# Pairing a minibinder with a strand of a Paenibacillus DUF3221 protein

Let's begin with a proline. It sits in a loop of our target, a DUF3221 domain-containing protein from Paenibacillus, and its ring offers a small nonpolar surface beside a strand rich in serine and threonine. Facing that site is a minibinder of 93 residues.

Here is the target: MILFASLLGLCGCTTSVNDERVVAKSDHWIVTIDLVYKKGEYEEVPSIQYIGEDLVDEKVEINILHPNNSSTSNTLHVSIKPNEVIQLPTRSSVEDWRDIESVIVTWGVEEEILIFE

And here is the starting binder: SLAGKSFDEAVDAVLAAMRALAEENGLRNLYATEQTINADGKTRRTVQIRLESEDDGEPVAEVTLQADDDDDDAPWRLVEVESPEEVLALVAQ

This is the structural model for those sequences.
Amino acid sequence: MILFASLLGLCGCTTSVNDERVVAKSDHWIVTIDLVYKKGEYEEVPSIQYIGEDLVDEKVEINILHPNNSSTSNTLHVSIKPNEVIQLPTRSSVEDWRDIESVIVTWGVEEEILIFE
Amino acid sequence: SLAGKSFDEAVDAVLAAMRALAEENGLRNLYATEQTINADGKTRRTVQIRLESEDDGEPVAEVTLQADDDDDDAPWRLVEVESPEEVLALVAQ
Repeated sequence: MILFASLLGLCGCTTSVNDERVVAKSDHWIVTIDLVYKKGEYEEVPSIQYIGEDLVDEKVEINILHPNNSSTSNTLHVSIKPNEVIQLPTRSSVEDWRDIESVIVTWGVEEEILIFE
Repeated sequence: SLAGKSFDEAVDAVLAAMRALAEENGLRNLYATEQTINADGKTRRTVQIRLESEDDGEPVAEVTLQADDDDDDAPWRLVEVESPEEVLALVAQ
């Protein structure tokens, strides 16, 4: 008998607090942004995965642009190995900004504009 | 204590404490992420410092500092502290 599972499934399904997921991809990067709504606020929960073959031992900057001159710039100060996934700091707002205009990743002299899926 | 430090000085102090914690516990997954948010003509800086377990990436310690301006003299605050007592003692007033 699975009593723990029945408590979690009272509505007949497991409901995540996530409203939406945005995925953008380039040759070397995957950026995933989970949009979570709770307590009257929207949380942007981004993560980045390096899918290149060589170690990245350079500062990596992730720029996420939103409408209305809103932007988030994340800078990583860590060496990144192939397939490593790094969770980035959350952004919270009472304003709905689920539209993401662009995601750009730069590292060293390289720059990639990610394509939404 | 972080009292009286600038944002950058506070970040450096926390990072040093987290590095010492990592060395004491044989942990290597120490991450520092700097975030700048520009919205409505205002800038907010956030620094998140995370120390994670080697086994499963579970957080061992996390300290987040935030300033409402990108100026060196901007007032700042702690917005998240989950840490063993050593780092907690540093960040406490």

Every structure and effect you'll meet comes from computer prediction, and none has been confirmed by experiment.

The binder's first strand runs alongside the target's, with binder A32, E34, T36 and N38 making backbone hydrogen bonds to target H77, T75, S73 and S71, respectively. Between them, binder Y31, T33, Q35 and I37 rest their side chains on the target. Our proline is target P89. Each candidate is built on the best design so far and compared with it.

## Around the proline

We start with Q48→H, on the binder's second strand, where the glutamine lies against target P89. This replacement is expected to leave affinity for the target about the same, so we keep the starting design. Histidine still meets P89, and binder Y31 picks up target I86, but the backbone bonds to target H77 and T75 drop out. Either side chain seems able to cover this edge of the proline.

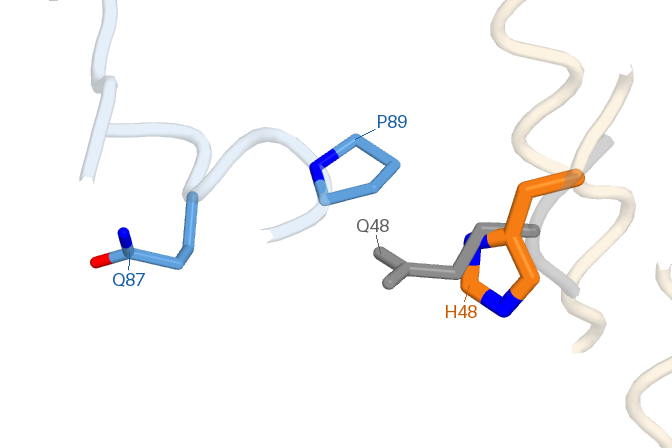
Binder Q48→H beside target Q87 and P89, with the old side chain in gray, the new one in orange and target residues in blue. Here and below, any dashes link polar atoms that lie close in one sampled model; only those that persist from model to model count as bonds in the text.

Now take L30→G/E34→D/Q35→E, all on the first strand. L30 grazes target V78, and E34 pairs with target T75. Q35 lies against target T72, N74 and P89, hydrogen bonding to N74 and the P89 backbone. According to the structural model, these replacements decrease binding, and no reliable pose emerges. Glutamate cannot donate hydrogen bonds as glutamine does, and glycine may loosen the strand, but we can't separate the effects.

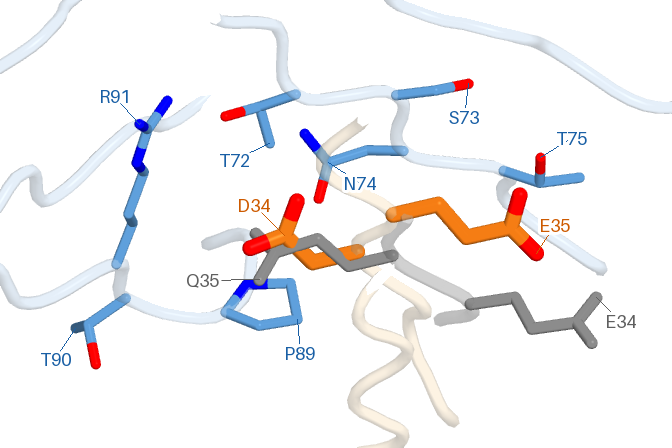
Binder Q35→E/E34→D, laid onto the earlier pose, near target T72, N74, T75 and P89.

What about A32→Y/Q35→R/R50→L? Binder A32 pairs with target H77, Q35 bridges target N74 and P89, and R50, on the second strand, has no steady partner. Introducing these into the binder sharply lowers its predicted affinity. The model cannot place this candidate with confidence. Arginine may be too long for the glutamine's niche, though any of the three could contribute.

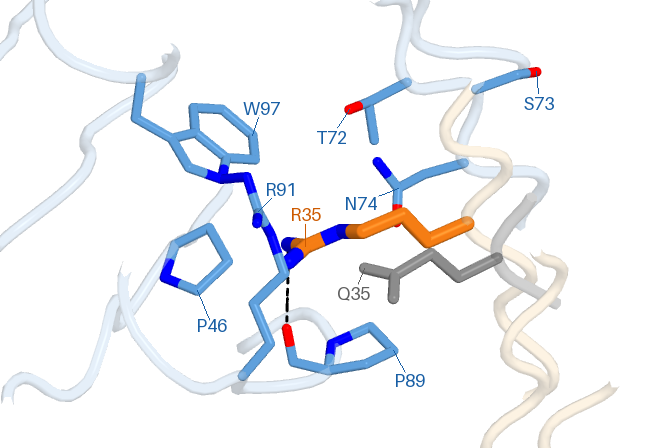
Binder Q35→R among target residues including T72, N74, P89 and R91.

Next comes Q35→V/R44→T/Q48→L, changing both binder glutamines that meet target P89, plus a second-strand arginine with no lasting contact. The combination is expected to lower affinity. We have no trustworthy pose to inspect, but valine cannot make the side-chain hydrogen bonds of Q35, which is a plausible cost.

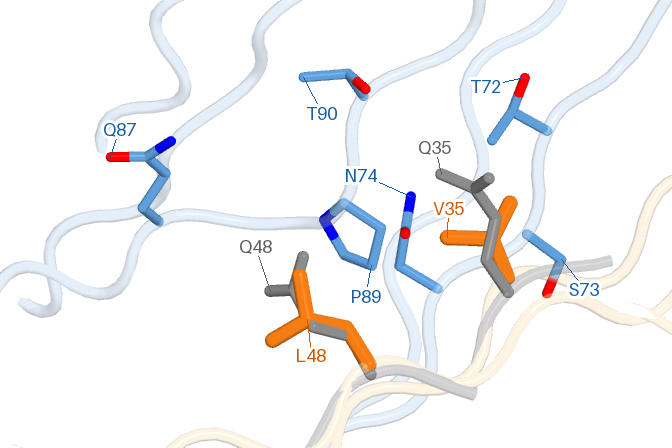
Binder Q35→V/Q48→L, laid onto the earlier pose, near target N74, Q87 and P89.

Consider Y31→A/T33→I/Q35→E/I37→D, along one face of the binder strand. Y31 touches target V78, T33 touches L76 and P89, Q35 spans N74 and P89, and I37 touches T72 and R91. In the model, this set greatly decreases binding and leaves the docking uncertain. Removing a ring and adding acids probably spoils a face that packs against the target.

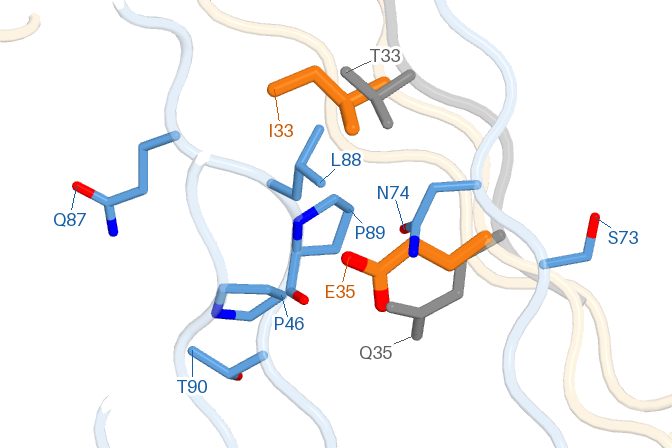
Binder Q35→E/T33→I, laid onto the earlier pose, near target N74, L88 and P89.

## The ends of the paired strand

In the binder loop after that strand, D40→K reverses a negative charge lying near target E95. Introducing it keeps predicted affinity about level, so we are still working from the starting design. The lysine only brushes target S70. You might expect relief from repulsion to help, but these charges may be too well screened by water to matter.

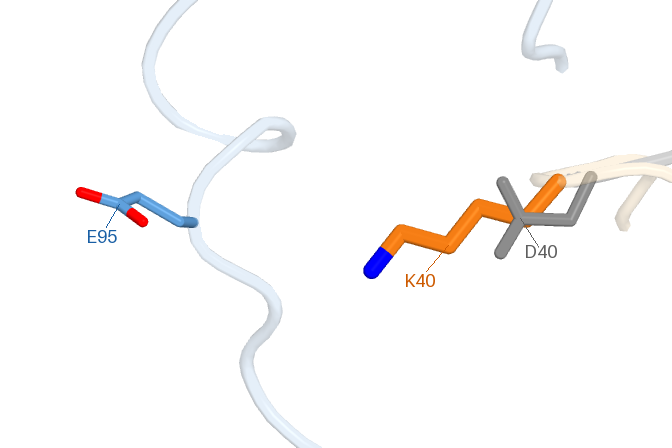
Binder D40→K with target E95.

At the strand's other end, we try A32→Y alone. The alanine holds target H77 through the backbone only. This replacement is expected to raise affinity greatly, and it gives us a new best design so far.

Tyrosine keeps the backbone bond and lays its ring against H77. Binder Y31 now also reaches target E84 and I86, and binder Q48 bonds to the backbone of target Q87. The ring likely helps seat this whole end. It also suggests that the earlier candidate containing this tyrosine suffered from its companion replacements.

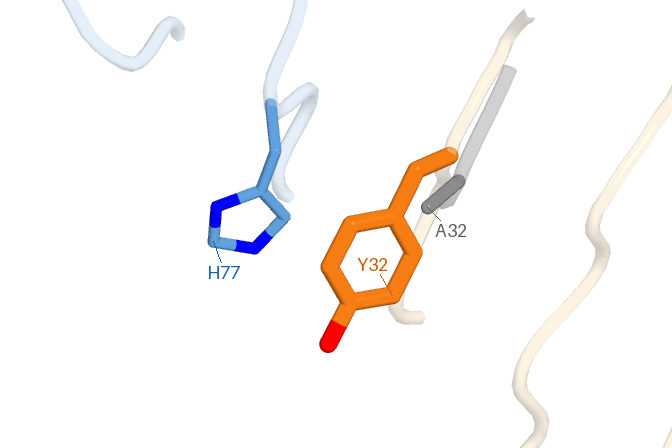
Binder A32→Y with target H77.

## Beside the histidine

With Y32 in place, binder E34 touches and hydrogen bonds to target H77, besides pairing with T75. Our candidate is E34→N. According to the structural model, it decreases binding. Asparagine keeps the backbone bond but loses H77, presumably because it is shorter and uncharged. The contacts from binder Y31 to target E84 and binder Q48 to target Q87 go too.

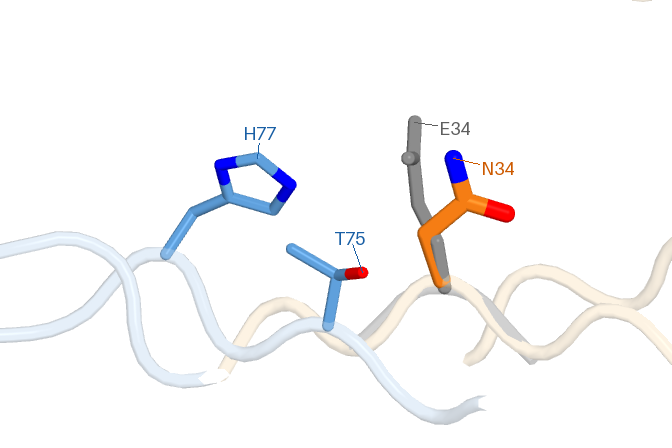
Binder E34→N with target T75 and H77.

Now look at Y31→S/Y32→F/E34→N/R50→K. Binder Y31 lies across target V78, E84 and I86 and hydrogen bonds to E84. Y32 and E34 share target H77, and R50 skims target Q87. Introducing these replacements lowers predicted affinity by a wide margin. Phenylalanine still covers H77, but serine retains only V78, asparagine lets go of H77, lysine finds no partner, and Q48 loses its bond to Q87. The smaller side chain at 31 plausibly adds to the cost we saw for E34→N.

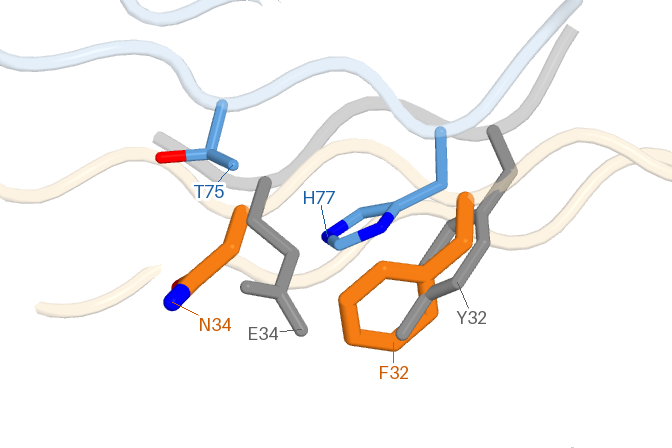
Binder Y32→F/E34→N with target T75 and H77.

## Along the middle of the interface

Next is T33→V/T36→I/P59→V/P84→S. Binder T33 sits against target L76 and P89, T36 pairs with target S73, and the two loop prolines make no regular contact. The set is expected to raise affinity, and we carry all four forward.

Valine adds target L88, while I36 keeps the backbone pairing. Binder E34 stops leaning on H77, and Q48 gives up its bond to Q87. Exchanging threonine's hydroxyl for a methyl should suit the nonpolar patch around position 33, although no candidate isolates that change.

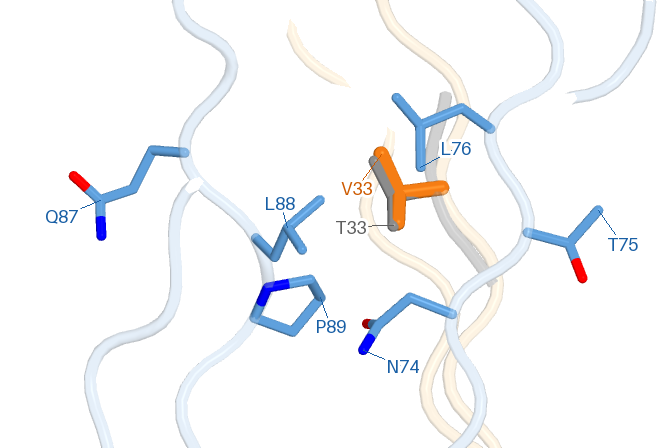
Binder T33→V among target residues including L76, L88 and P89.

From there we try E34→Q/Q35→N/R44→E/E86→Q. Binder E34 pairs with target T75 and Q35 bonds to target N74 and P89, while R44 and the second helix's E86 have no steady partners. The model predicts a large decrease in binding and settles on no dependable arrangement. Asparagine keeps the amide at 35 but may lack the reach, with the caveat that three charges change as well.

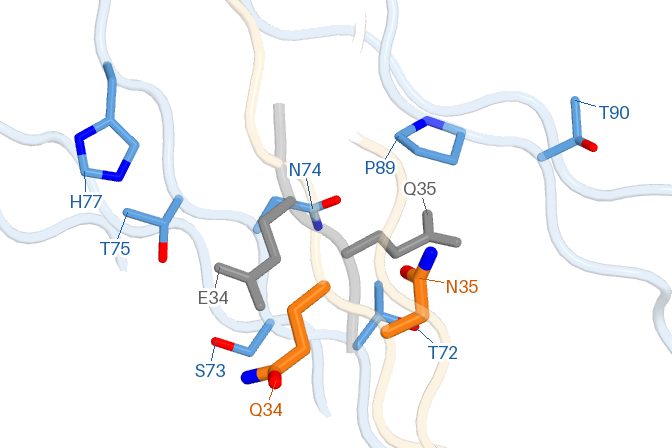
Binder Q35→N/E34→Q near target N74, T75, H77 and P89.

How about Y32→R/I36→L/A39→I/R50→V? Binder Y32 covers target H77, I36 pairs with S73, A39 grazes S70, and R50 lightly meets I86 and Q87. Introducing this set steeply lowers modelled affinity.

Yet arginine still covers H77, leucine still pairs with S73, and I39 brushes S70 and E95. V50 falls out of contact and binder Y31 loses its bond to E84, while binder E34 and Q48 regain their contacts with H77 and Q87. These mixed changes don't explain so large a drop.

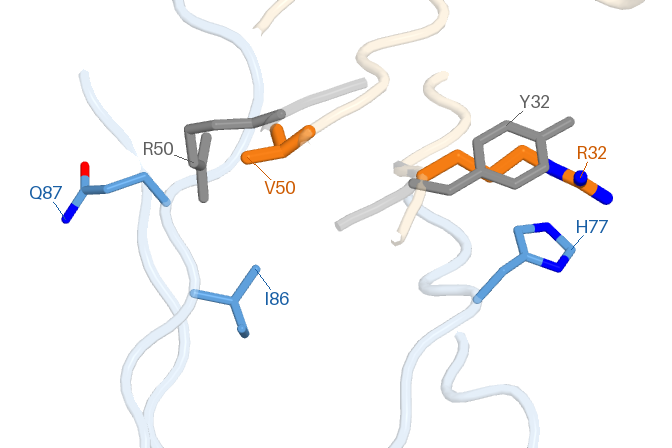
Binder Y32→R/R50→V with target H77, I86 and Q87.

Then we have V33→F, where the valine nestles against target L76, L88 and P89. This replacement is expected to lower affinity greatly. Phenylalanine keeps those neighbors and even adds target I86, so touching more is no guarantee. My reading is that the ring is too bulky to sit comfortably between the chains.

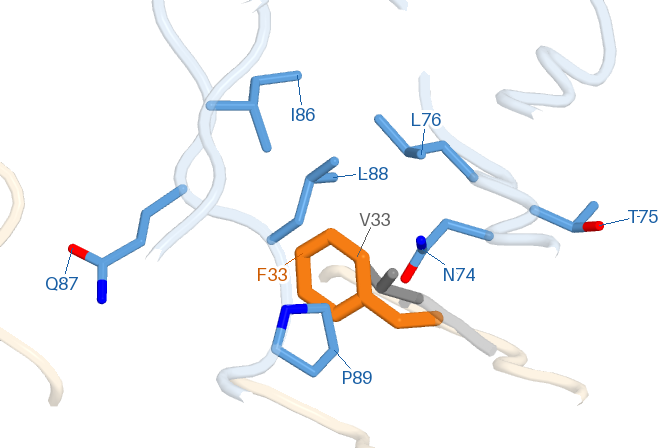
Binder V33→F among target residues including L76, I86, L88 and P89.

## The strand and its surrounding scaffold

S83→G changes a binder loop residue that has no consistent contact with the target. According to the structural model, it leaves binding essentially unaffected, and the best design so far stands. Glycine makes no steady contact either, which fits the result.

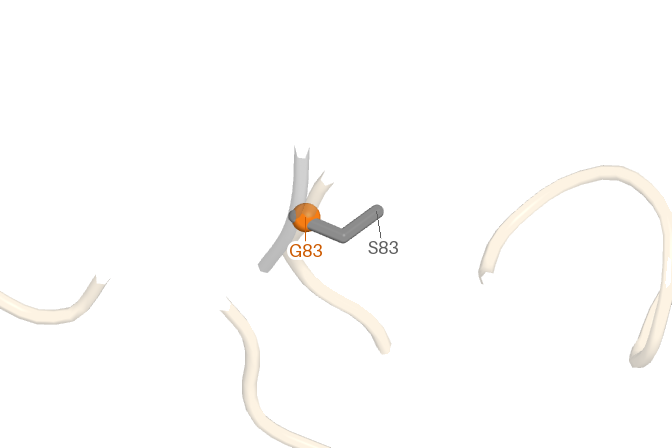
Binder S83→G, with no target residue near enough to draw.

Back on the first strand, take V33→T/E34→Q/Q35→N/I37→D. Binder V33 meets target L76, L88 and P89, E34 pairs with T75, Q35 bridges N74 and P89, and I37 rests on T72 and R91. Introducing these replacements sharply lowers predicted affinity.

The binder adopts a different pose: T33 bonds to target N74, Q34 pairs with S73, N35 bonds to T72, and D37 forms a salt bridge with R91. The more polar strand appears to slip out of register, and the salt bridge seems not to compensate.

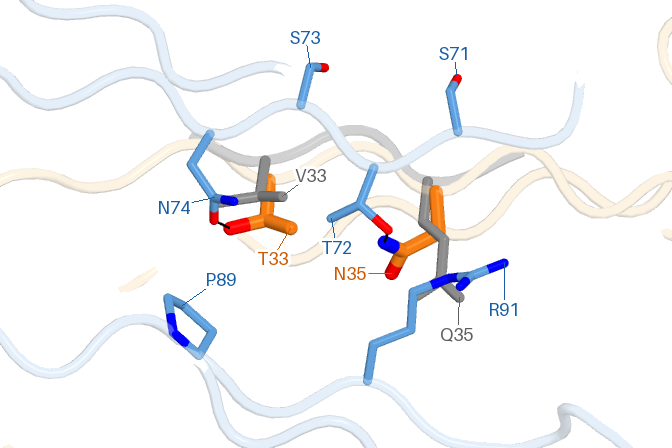
Binder Q35→N/V33→T, with the old binder laid onto the new pose, near target T72, N74, P89 and R91.

Now consider N29→L, in the binder loop leading into that strand, where asparagine just reaches target K81. It is expected to lower affinity severely, and the model offers no convincing placement. So faint a contact hardly accounts for that. Asparagine may support a turn shape that leucine adopts poorly.

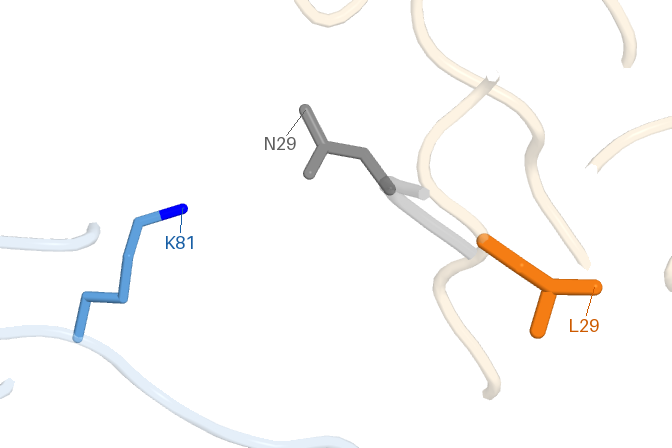
Binder N29→L, laid onto the earlier pose, with target K81.

A13→R/E24→R/S83→G combines two replacements in the binder's first helix with the loop glycine we've seen. None of the old residues steadily touches the target. According to the structural model, the combination increases binding, and we keep it. The new residues make no steady contacts either, so the reason is unclear. Since S83→G alone changes little, the arginines may act through overall charge or the helix itself.

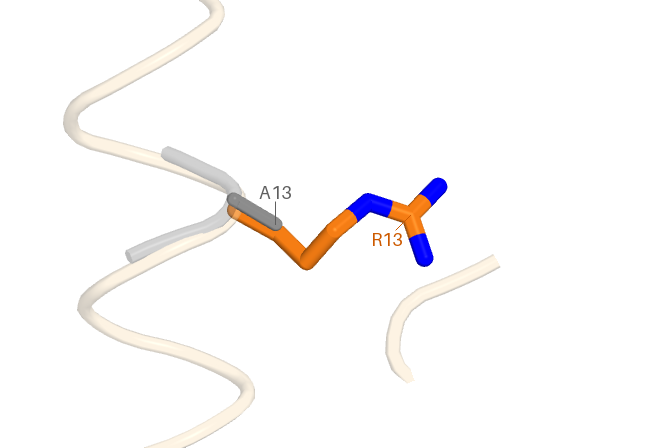
Binder A13→R, with no target residue near enough to draw.

## The interface as a whole

That candidate is the best overall, with predicted binding far better than at the start. It carries A13→R/E24→R/A32→Y/T33→V/T36→I/P59→V/S83→G/P84→S.

Here is its sequence: SLAGKSFDEAVDRVLAAMRALAERNGLRNLYYVEQIINADGKTRRTVQIRLESEDDGEVVAEVTLQADDDDDDAPWRLVEVEGSEEVLALVAQ

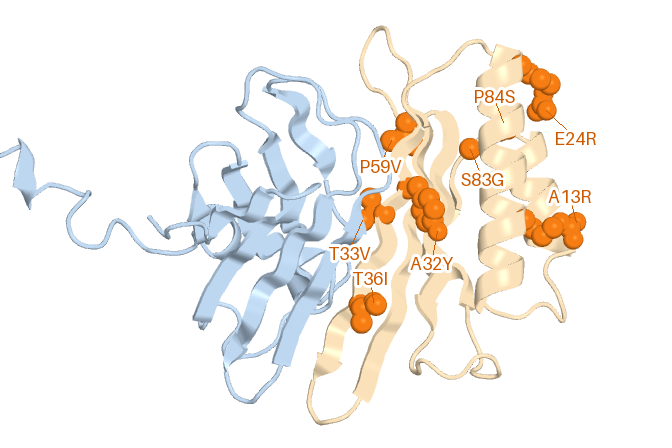
The final complex, with the target in pale blue, the binder in pale orange and side chains that differ from the start as orange spheres.

So what does this target want? The predictions favor a binder strand held in register by backbone bonds from positions 32, 34, 36 and 38. At one end, they favor tyrosine at 32 against target H77, our clearest single gain, and tyrosine at 31 across target V78, E84 and I86. Glutamate is preferred to asparagine at 34.

Around the proline, they favor a small nonpolar side chain at binder 33, glutamine at 35 and isoleucine at 37, though most of that evidence comes from combined replacements. The binder's second strand completes the final interface, with T46 and Q48 against target P89 and R50 bonding to the backbone of target Q87.

The predictions argue against a bulky ring at 33, leucine at 29, and trading the strand's nonpolar packing for polar groups. They also counsel leaving Q35 alone, since every candidate that changes it is predicted to bind less well.